# Reshaping a minibinder against a Methylobacterium MerR regulator

A binder at this site must cover a largely helical surface of leucine, valine and aromatic side chains while accommodating the arginines and exposed backbone alongside them. Burying the hydrophobic part risks stripping water from polar groups that then need partners. The target is a MerR family transcriptional regulator from an unclassified Methylobacterium, possibly a single domain of it, and the binder has 81 residues.

Target: MSPEARPSKVAACSQESGRGTTFRAERSGLAVPSKSRLTWSALQLVDSLYRRGFAMRISAFAARSGLSVDTLRYYERIGLLPRSGRDSGGRRDYGSDDLVWATFLRKLQAMDMPMRERLEYSRLRAEGDATLEARRSLLEAHRIALIARRSELSDLIAGLDDKITHYRALEATRESKDNDDDPTYRADLGNGPPAGGPTCRGAGGTD

Starting binder and first lead: SEEAMEILRRADRSDPDEPLSPADWEIARAFLLRLWAFQRAKLAADPGDEEVRRAVRAIRVVLLEIASTPEQTEEILRALQ

Predicted starting complex, target first:
């Protein structure tokens, strides 16, 4: 494929600095598209948005990460979420890297990873690539714990199903008694729960 | 597309905390993901092209910064893996 690209003018027009550098017109490794002008304009707009930044206040950051403001402030206090640089007055404190990290922390919270393990993960992460294996091992250990919990929940659900079945039988007995006009409905057999039987919530066959 | 570009121009003029509508989000996301994929292909063909590498990073940052819900953020993270 010939590298026939839309012109290099993108680089000449994009002299913004900060967290991005000037974009150059690309040499396309793709077929010459009918959208080459759109691509150049789009990269200019992306550069404008990138340089402006979407650094967000804590309320927007909470909404986007799925963690409450209280949780985020707690995480900052205990060192789970690094305290990034702040502008004067505390505005626009959180960027995309913070969002990626907070999104992962929300997942760790949702899977009930113990706080001690989350802090260890965060400490290892701060040390960089030397700790990749140790971080993976922490996640693998928690995955094993989750699999065990899934098995426990399956057993609990089965027990709950048994209890629900028991209550349906009791309801049928009650309904037979309520049909006073039908002598075929004599269903008071075992209508009381056994001593220690369930009396609330309809939990499955465990007492 | 010109629709996606207009959405992004409006976002550039708006309060960064103001979310895109769900419809605008879908249009902008699809456009930016295609742009990202195009730049990634260029970077694969020339890994030393620092300008393209910077564009790839910038598109990723913008995608994440226009996401306004946890579901949108996770969708972007999965797409960019």
């Amino acid at each position: 494929m010939s590298p026939e690209a839309r012109p290099s003018k993108v680089a000449a027009c994009s002299q913004e600095s900060g967290r991005g550098t000037t974009f150059r017109a690309e040499r396309s490794g793709l077929a010459v598209p009918s959208k080459s002008r759109l691509t150049w304009s789009a990269l200019q707009l992306v550069d404008s948005l990138y340089r402006r930044g979407f650094a967000m206040r804590i309320s927007a950051f909470a909404a986007r990460s799925g963690l409450s403001v209280d949780t985020l402030r707690y995480y900052e206090r205990i060192g789970l979420l690094p305290r990034s640089g702040r502008d004067s007055g505390g505005r626009r404190d959180y960027g995309s890297d913070d969002l990626v990290w907070a999104t992962f922390l929300r997942k760790l919270q949702a899977m009930d990873m113990p706080m001690r393990e989350r802090l260890e993960y965060s400490r290892l992460r701060a040390e960089g690539d030397a700790t990749l294996e140790a971080r993976r091992s922490l996640l693998e250990a928690h995955r094993i714990a989750l699999i065990a919990r899934r098995s426990e929940l399956s057993d609990l659900i089965a027990g709950l199903d048994d209890k629900i079945t028991h209550y349906r039988a009791l309801e049928a007995t009650r309904e037979s008694k309520d049909n006073d006009d039908d002598p075929t409905y004599r269903a008071d057999l075992g209508n009381g729960p056994p001593a220690g039987g369930p009396t609330c919530r309809g939990a499955g066959g465990t007492d | 597309s010109e629709e996606a570009m207009e959405i992004l121009r409006r976002a550039d003029r708006s309060d960064p905390d103001e979310p895109l509508s769900p419809a605008d989000w879908e249009i902008a996301r699809a456009f930016l993901l295609r742009l990202w994929a195009f730049q990634r292909a260029k970077l694969a063909a020339d890994p030393g092209d620092e300008e393209v590498r910077r564009a790839v990073r910038a598109i990723r940052v913008v995608l994440l910064e226009i996401a306004s819900t946890p579901e949108q953020t996770e969708e972007i993270l999965r797409a960019l893996q």

All structures and binding effects here are predictions, and experiments might show otherwise. Residues belong to the binder unless assigned to the target.

## Candidate 1: E65I + T69S + T73R

Swapping in E65I + T69S + T73R is predicted to weaken binding. The binder shifts, and positions 65 and 73 lose hydrogen bonds to the backbone of target Phe54 and Arg64, respectively. Arg73 also lies near target Arg106, where repulsion is plausible. The starting design remains the current lead.

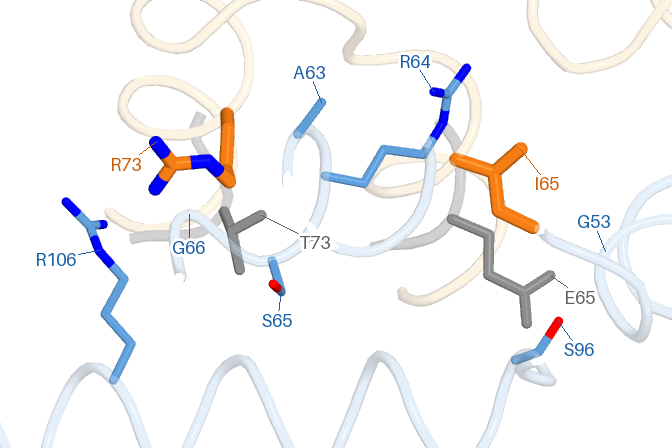
E65I and T73R near target Arg64, Ser65 and Arg106, with old side chains gray, new ones orange and target residues blue. Each close-up shows one of several predicted models, with close polar atoms joined by dashes; the text follows the consensus of the predictions, so the two can differ.

## Candidate 2: E51L + T73H

According to the model, E51L + T73H sharply decreases binding. In the current lead, Glu51 touches target Thr22, and Thr73 rests against target Leu99 and Thr103. Histidine may be too bulky there, but no reliable complex emerges to inspect.

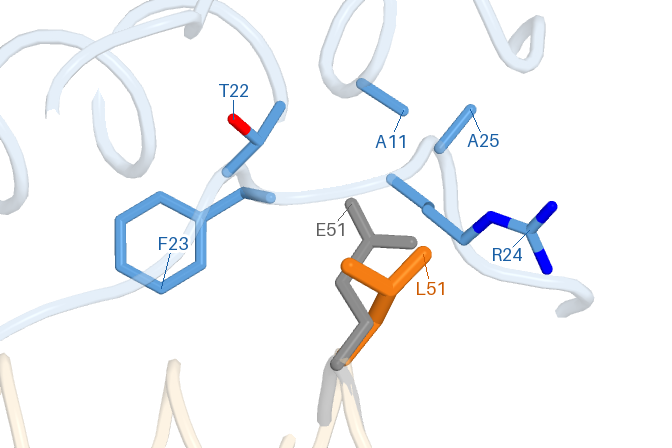
E51L near target Thr22 and Phe23, overlaid on the earlier pose.

## Candidate 3: A11S + F38E

The predicted outcome of A11S + F38E is an improvement, making this the current lead. The binder repositions, Glu38 only grazes target Thr39, where phenylalanine had packed, and residues 11 and 14 lose backbone hydrogen bonds to target Arg52. These losses do not explain the gain.

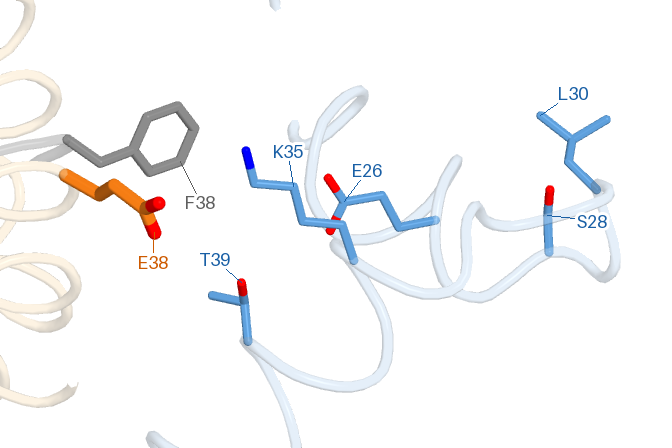
F38E near target Lys35 and Thr39.

## Candidate 4: S14R + D46V

The modelled grip of the S14R + D46V variant is about the same, so the current lead stands. Arg14 merely brushes target Arg52, and position 46 stays off the interface.

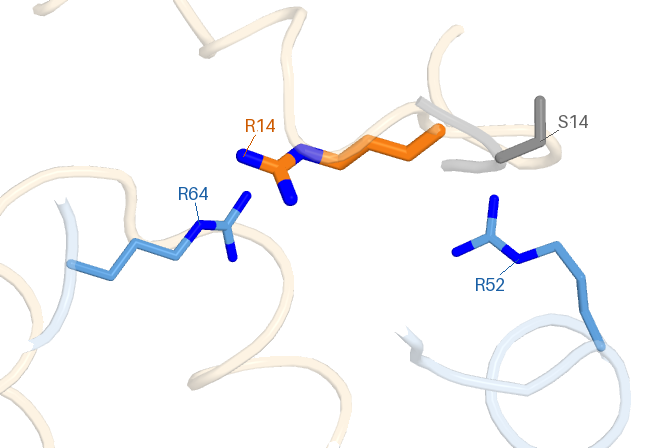
S14R near target Arg52 and Arg64, with the old binder overlaid on the new pose.

## Candidate 5: D12K + E65Q + T73V

If we introduce D12K + E65Q + T73V, we see tighter predicted binding, and this becomes the current lead. Asp12 had lost steady contact, whereas Lys12 packs against target Leu49 and hydrogen-bonds to target Ser48 and, through backbone, Arg52. Gln65 stays against target Phe54 and adds a hydrogen bond to target Arg52. Val73 gives up threonine's hydrogen bond but fits against target Arg64, Leu99 and Thr103, a largely nonpolar setting suited to valine. The individual contributions cannot be separated here.

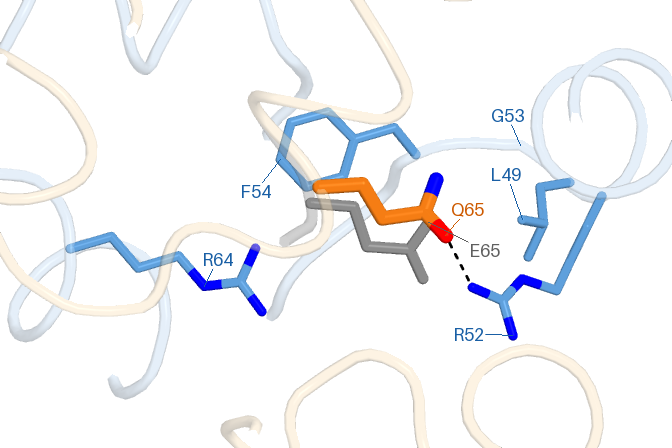
E65Q among target Arg52, Phe54 and Arg64.

## Candidate 6: S14Q + L35M + A58T

Swapping in S14Q + L35M + A58T should leave predicted binding about equal. Met35 and Thr58 both reach target Val46, but Ile59 loses it, suggesting that packing is merely redistributed. The current lead is kept.

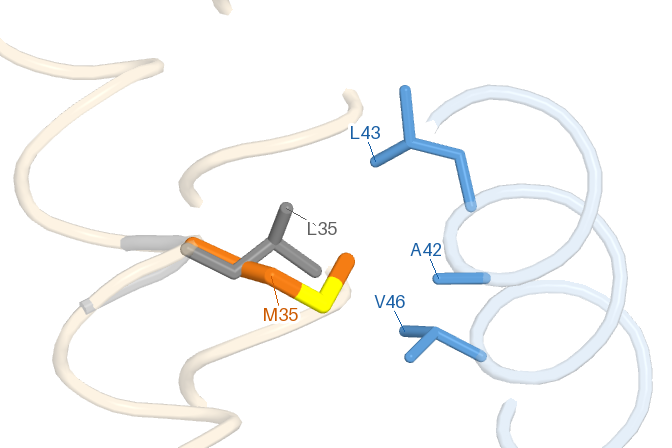
L35M beside target Ala42, Leu43 and Val46, with the old binder overlaid on the new pose.

## Candidate 7: K12M + P16Y + D17L

In the model, K12M + P16Y + D17L greatly decreases binding, leaving no dependable placement. Methionine cannot reproduce a polar side-chain bond to target Ser48. The loop also loses Pro16, which lay against target Arg52, and Asp17, beside target Met56 and Ala60. Losing proline's rigidity could contribute.

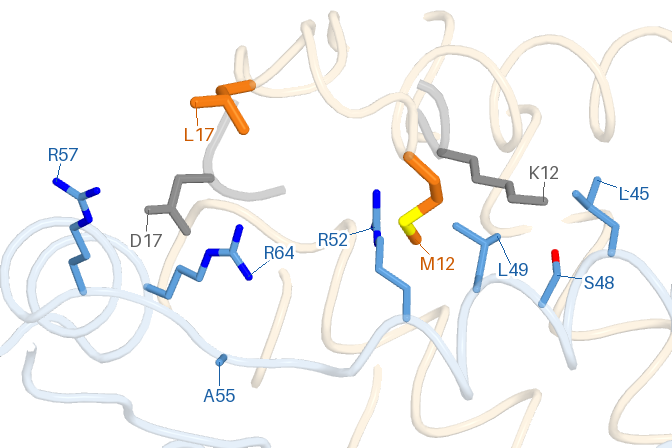
K12M and D17L near target Ser48, Arg52 and Arg57, overlaid on the earlier pose.

## Candidate 8: L35H + A58L + L77V

The computed outcome of L35H + A58L + L77V is a loss. His35 leaves target Leu43 for Thr39, Val77 trades target Thr103 for Val100, and Leu58 spreads onto target Phe23 and Asp47. New salt bridges elsewhere do not compensate, perhaps because the two original leucines pack better.

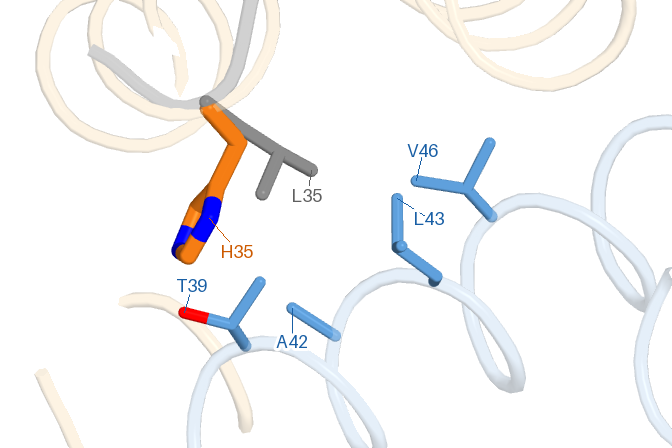
L35H near target Thr39, Ala42 and Leu43.

## Candidate 9: K12D + L32V + R54H

The predicted grip of the K12D + L32V + R54H variant neither tightens nor loosens appreciably. Asp12 exchanges the hydrogen bond to target Ser48 for a salt bridge with target Arg52. His54 gains target Asp47 and Tyr50, while Val32 makes no lasting contact. Lysine appears dispensable at 12, though the current lead retains it.

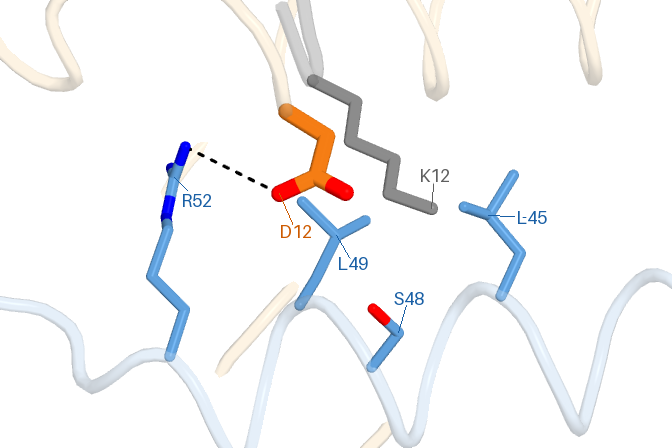
K12D beside target Ser48, Leu49 and Arg52.

## Candidate 10: K12E + A55R

With K12E + A55R, we see steady predicted binding and keep the current lead. Glu12 makes the same contacts as lysine with target Ser48, Leu49 and Arg52, so polarity and reach seem to matter more than the sign of the charge. Arg55 settles against target Leu43 without evident benefit.

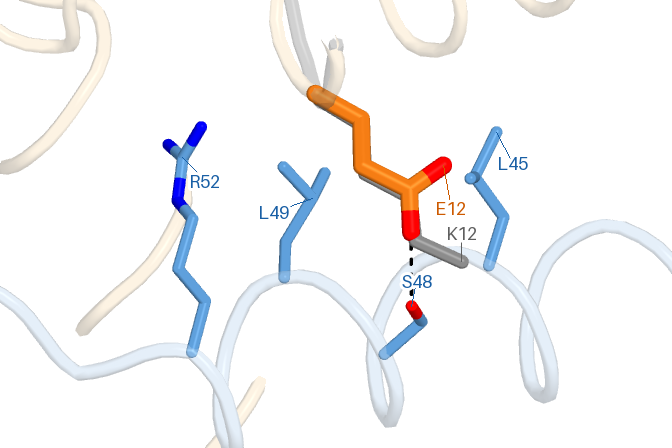
K12E beside target Ser48, Leu49 and Arg52.

## Candidate 11: V62N + V73M

Swapping in V62N + V73M is expected to leave a far weaker binder, with no trustworthy bound structure. Val62 had covered target Val46 and Leu49, whose side chains offer an amide no hydrogen-bond partner. Methionine may also overfill the space at 73, and either change could be responsible.

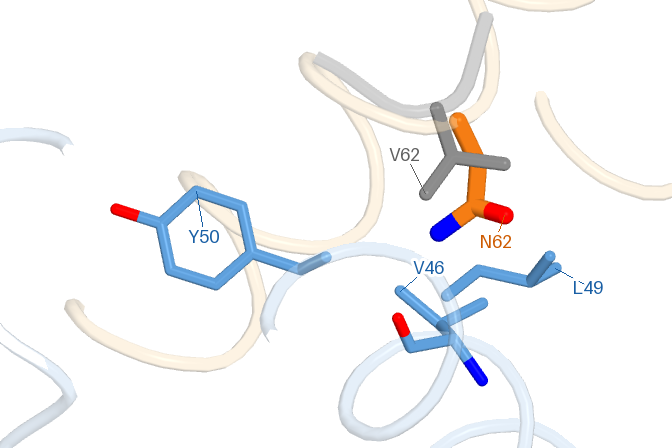
V62N near target Val46, Leu49 and Tyr50, overlaid on the earlier pose.

## Candidate 12: S1Y + D17K + A55M

According to the model, S1Y + D17K + A55M decreases binding. Tyr1 gains target Leu38 and Met55 gains target Leu43 and Val46, but Ile59 loses that valine. Lys17 leaves target Met56 and Ala60 and grazes target Arg64, where a positive charge may be unwelcome.

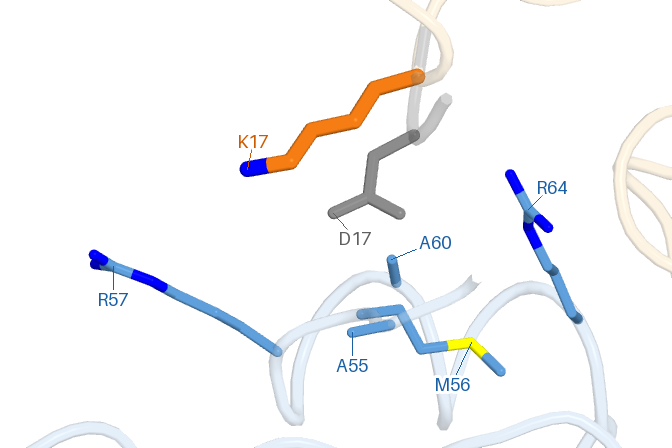
D17K near target Met56, Ala60 and Arg64.

## Candidate 13: M5V + E51I

The predicted outcome of M5V + E51I is essentially no change, and the current lead holds. The shorter Val5 keeps target Leu38 and Ala42 but loses Ser41 and Leu45, while position 51 remains out of contact. New contacts from Glu2 and Arg54 may offset the loss.

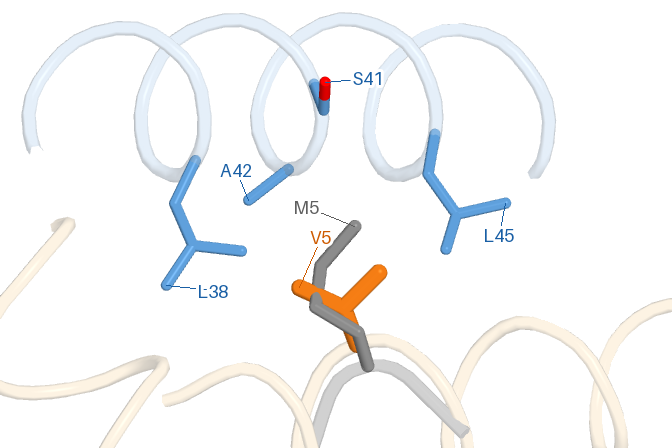
M5V near target Leu38, Ser41, Ala42 and Leu45.

## Candidate 14: L64E + T69P

The modelled grip of the L64E + T69P variant loosens drastically, and the binder finds no convincing position. Both original residues touch the target only lightly. Still, Leu64 lies near target Phe54, Leu99 and Val100, poor surroundings for a carboxylate, and proline could distort the loop before helix 4.

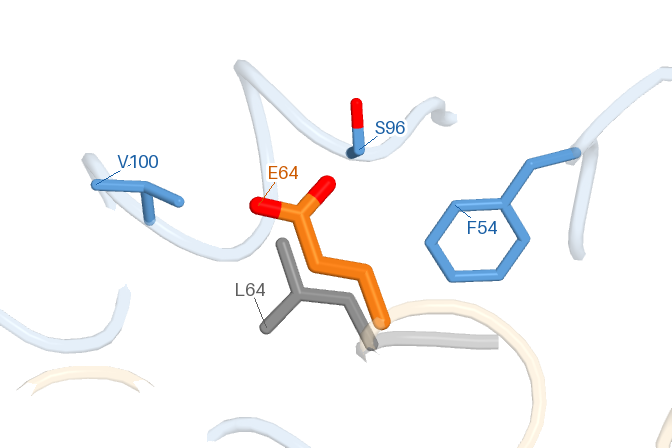
L64E near target Phe54, Ser96 and Val100, overlaid on the earlier pose.

## Candidate 15: E38K + K42R

If we introduce E38K + K42R, predicted binding holds steady, as does the current lead. Lys38 gains a hydrogen bond to target Thr39, and position 42 remains unengaged. Either charge seems acceptable at 38.

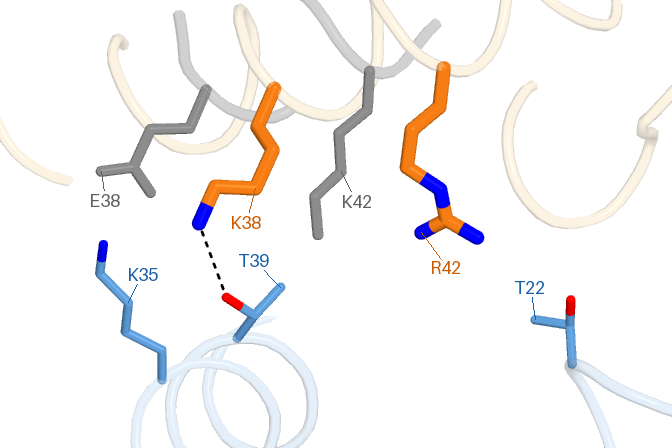
E38K and K42R near target Thr22, Lys35 and Thr39.

## Candidate 16: S11H + R60Q

Swapping in S11H + R60Q is predicted to leave a comparable binder, so the current lead stays. His11 loses the backbone hydrogen bond to target Arg52, and position 60 remains marginal. A new salt bridge from Asp17 to target Arg64 may compensate.

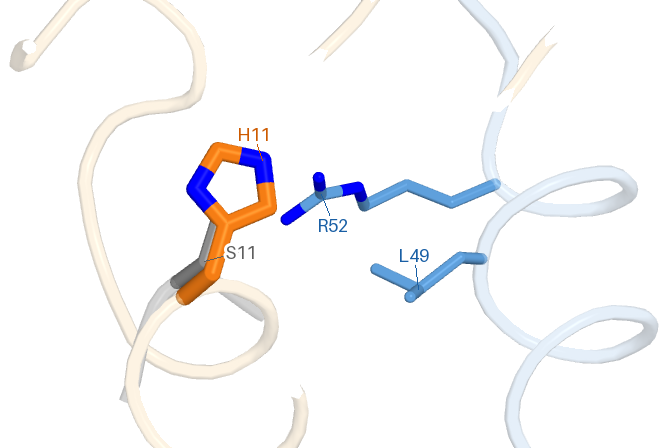
S11H near target Leu49 and Arg52.

## Candidate 17: R9K + S68W + L77Q

In the model, R9K + S68W + L77Q decreases binding. Lys9 preserves the contact with target Leu45. Trp68 packs against target Ala60 and Arg64, while Asp17 loses that alanine. Gln77 moves from target Thr103 to Val100, echoing Val77, which hints that leucine suits this position better.

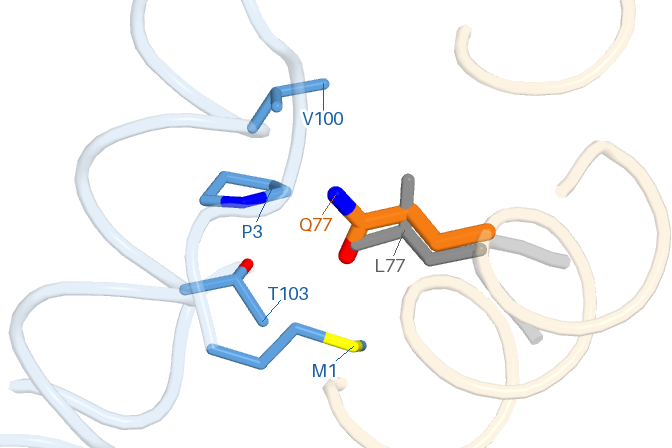
L77Q near target Val100 and Thr103.

## Candidate 18: A58K + Q65M

The computed outcome of A58K + Q65M is little change, leaving the current lead in place. Lys58 keeps target Tyr50 and adds a salt bridge to target Asp47. Met65 trades the hydrogen bond to target Arg52 for packing against target Leu49. It retains target Phe54, which Ile65 had lost, so a long, flexible side chain may be what counts.

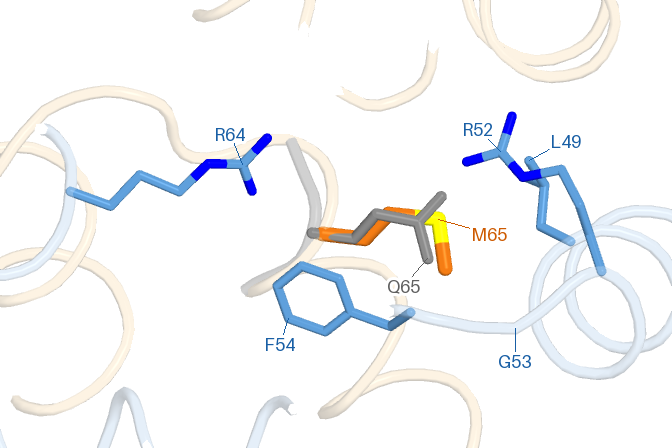
Q65M among target Leu49, Arg52 and Phe54.

## What this target asks of a binder

The best design is candidate 5, carrying A11S + D12K + F38E + E65Q + T73V. Its modelled interface is confident, and its predicted binding is far better than that of the starting design.

Final binder: SEEAMEILRRSKRSDPDEPLSPADWEIARAFLLRLWAEQRAKLAADPGDEEVRRAVRAIRVVLLQIASTPEQVEEILRALQ

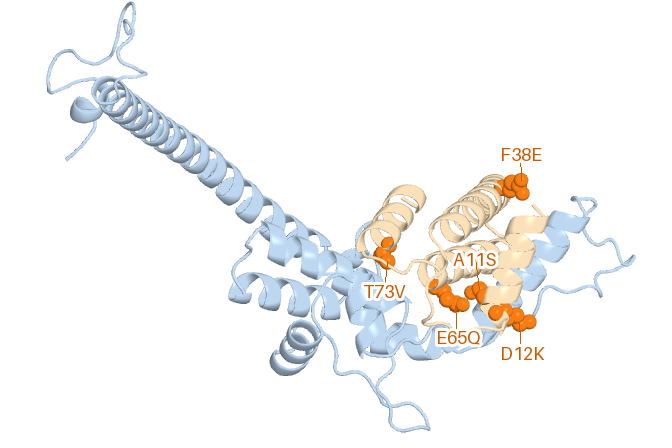
The final complex, with the target pale blue, the binder pale orange and the substituted side chains as orange spheres.

The predictions favor a hydrophobic center, with Met5, Leu8, Phe31, Leu35, Ile59, Val61 and Val62 covering the target surface from Leu38 to Phe54. Valine is tolerated at 5 and methionine at 35. On helix 4, they favor a compact valine at 73 and leucine at 77 against target Thr103, with Glu74 pairing with target Arg106.

Around target Arg52 and Arg64, they favor a polar residue of either charge at 12, glutamine or methionine at 65, and keeping Pro16 and Asp17. Positions 14, 38 and 51 appear permissive, and extra peripheral contacts do not reliably help.

The changes to avoid, on these predictions, are larger side chains at 73, polar ones at 62 or 64, proline at 69, and replacement of Leu77 or the Pro16–Asp17 pair. Each came with other substitutions, so these cautions remain inferences.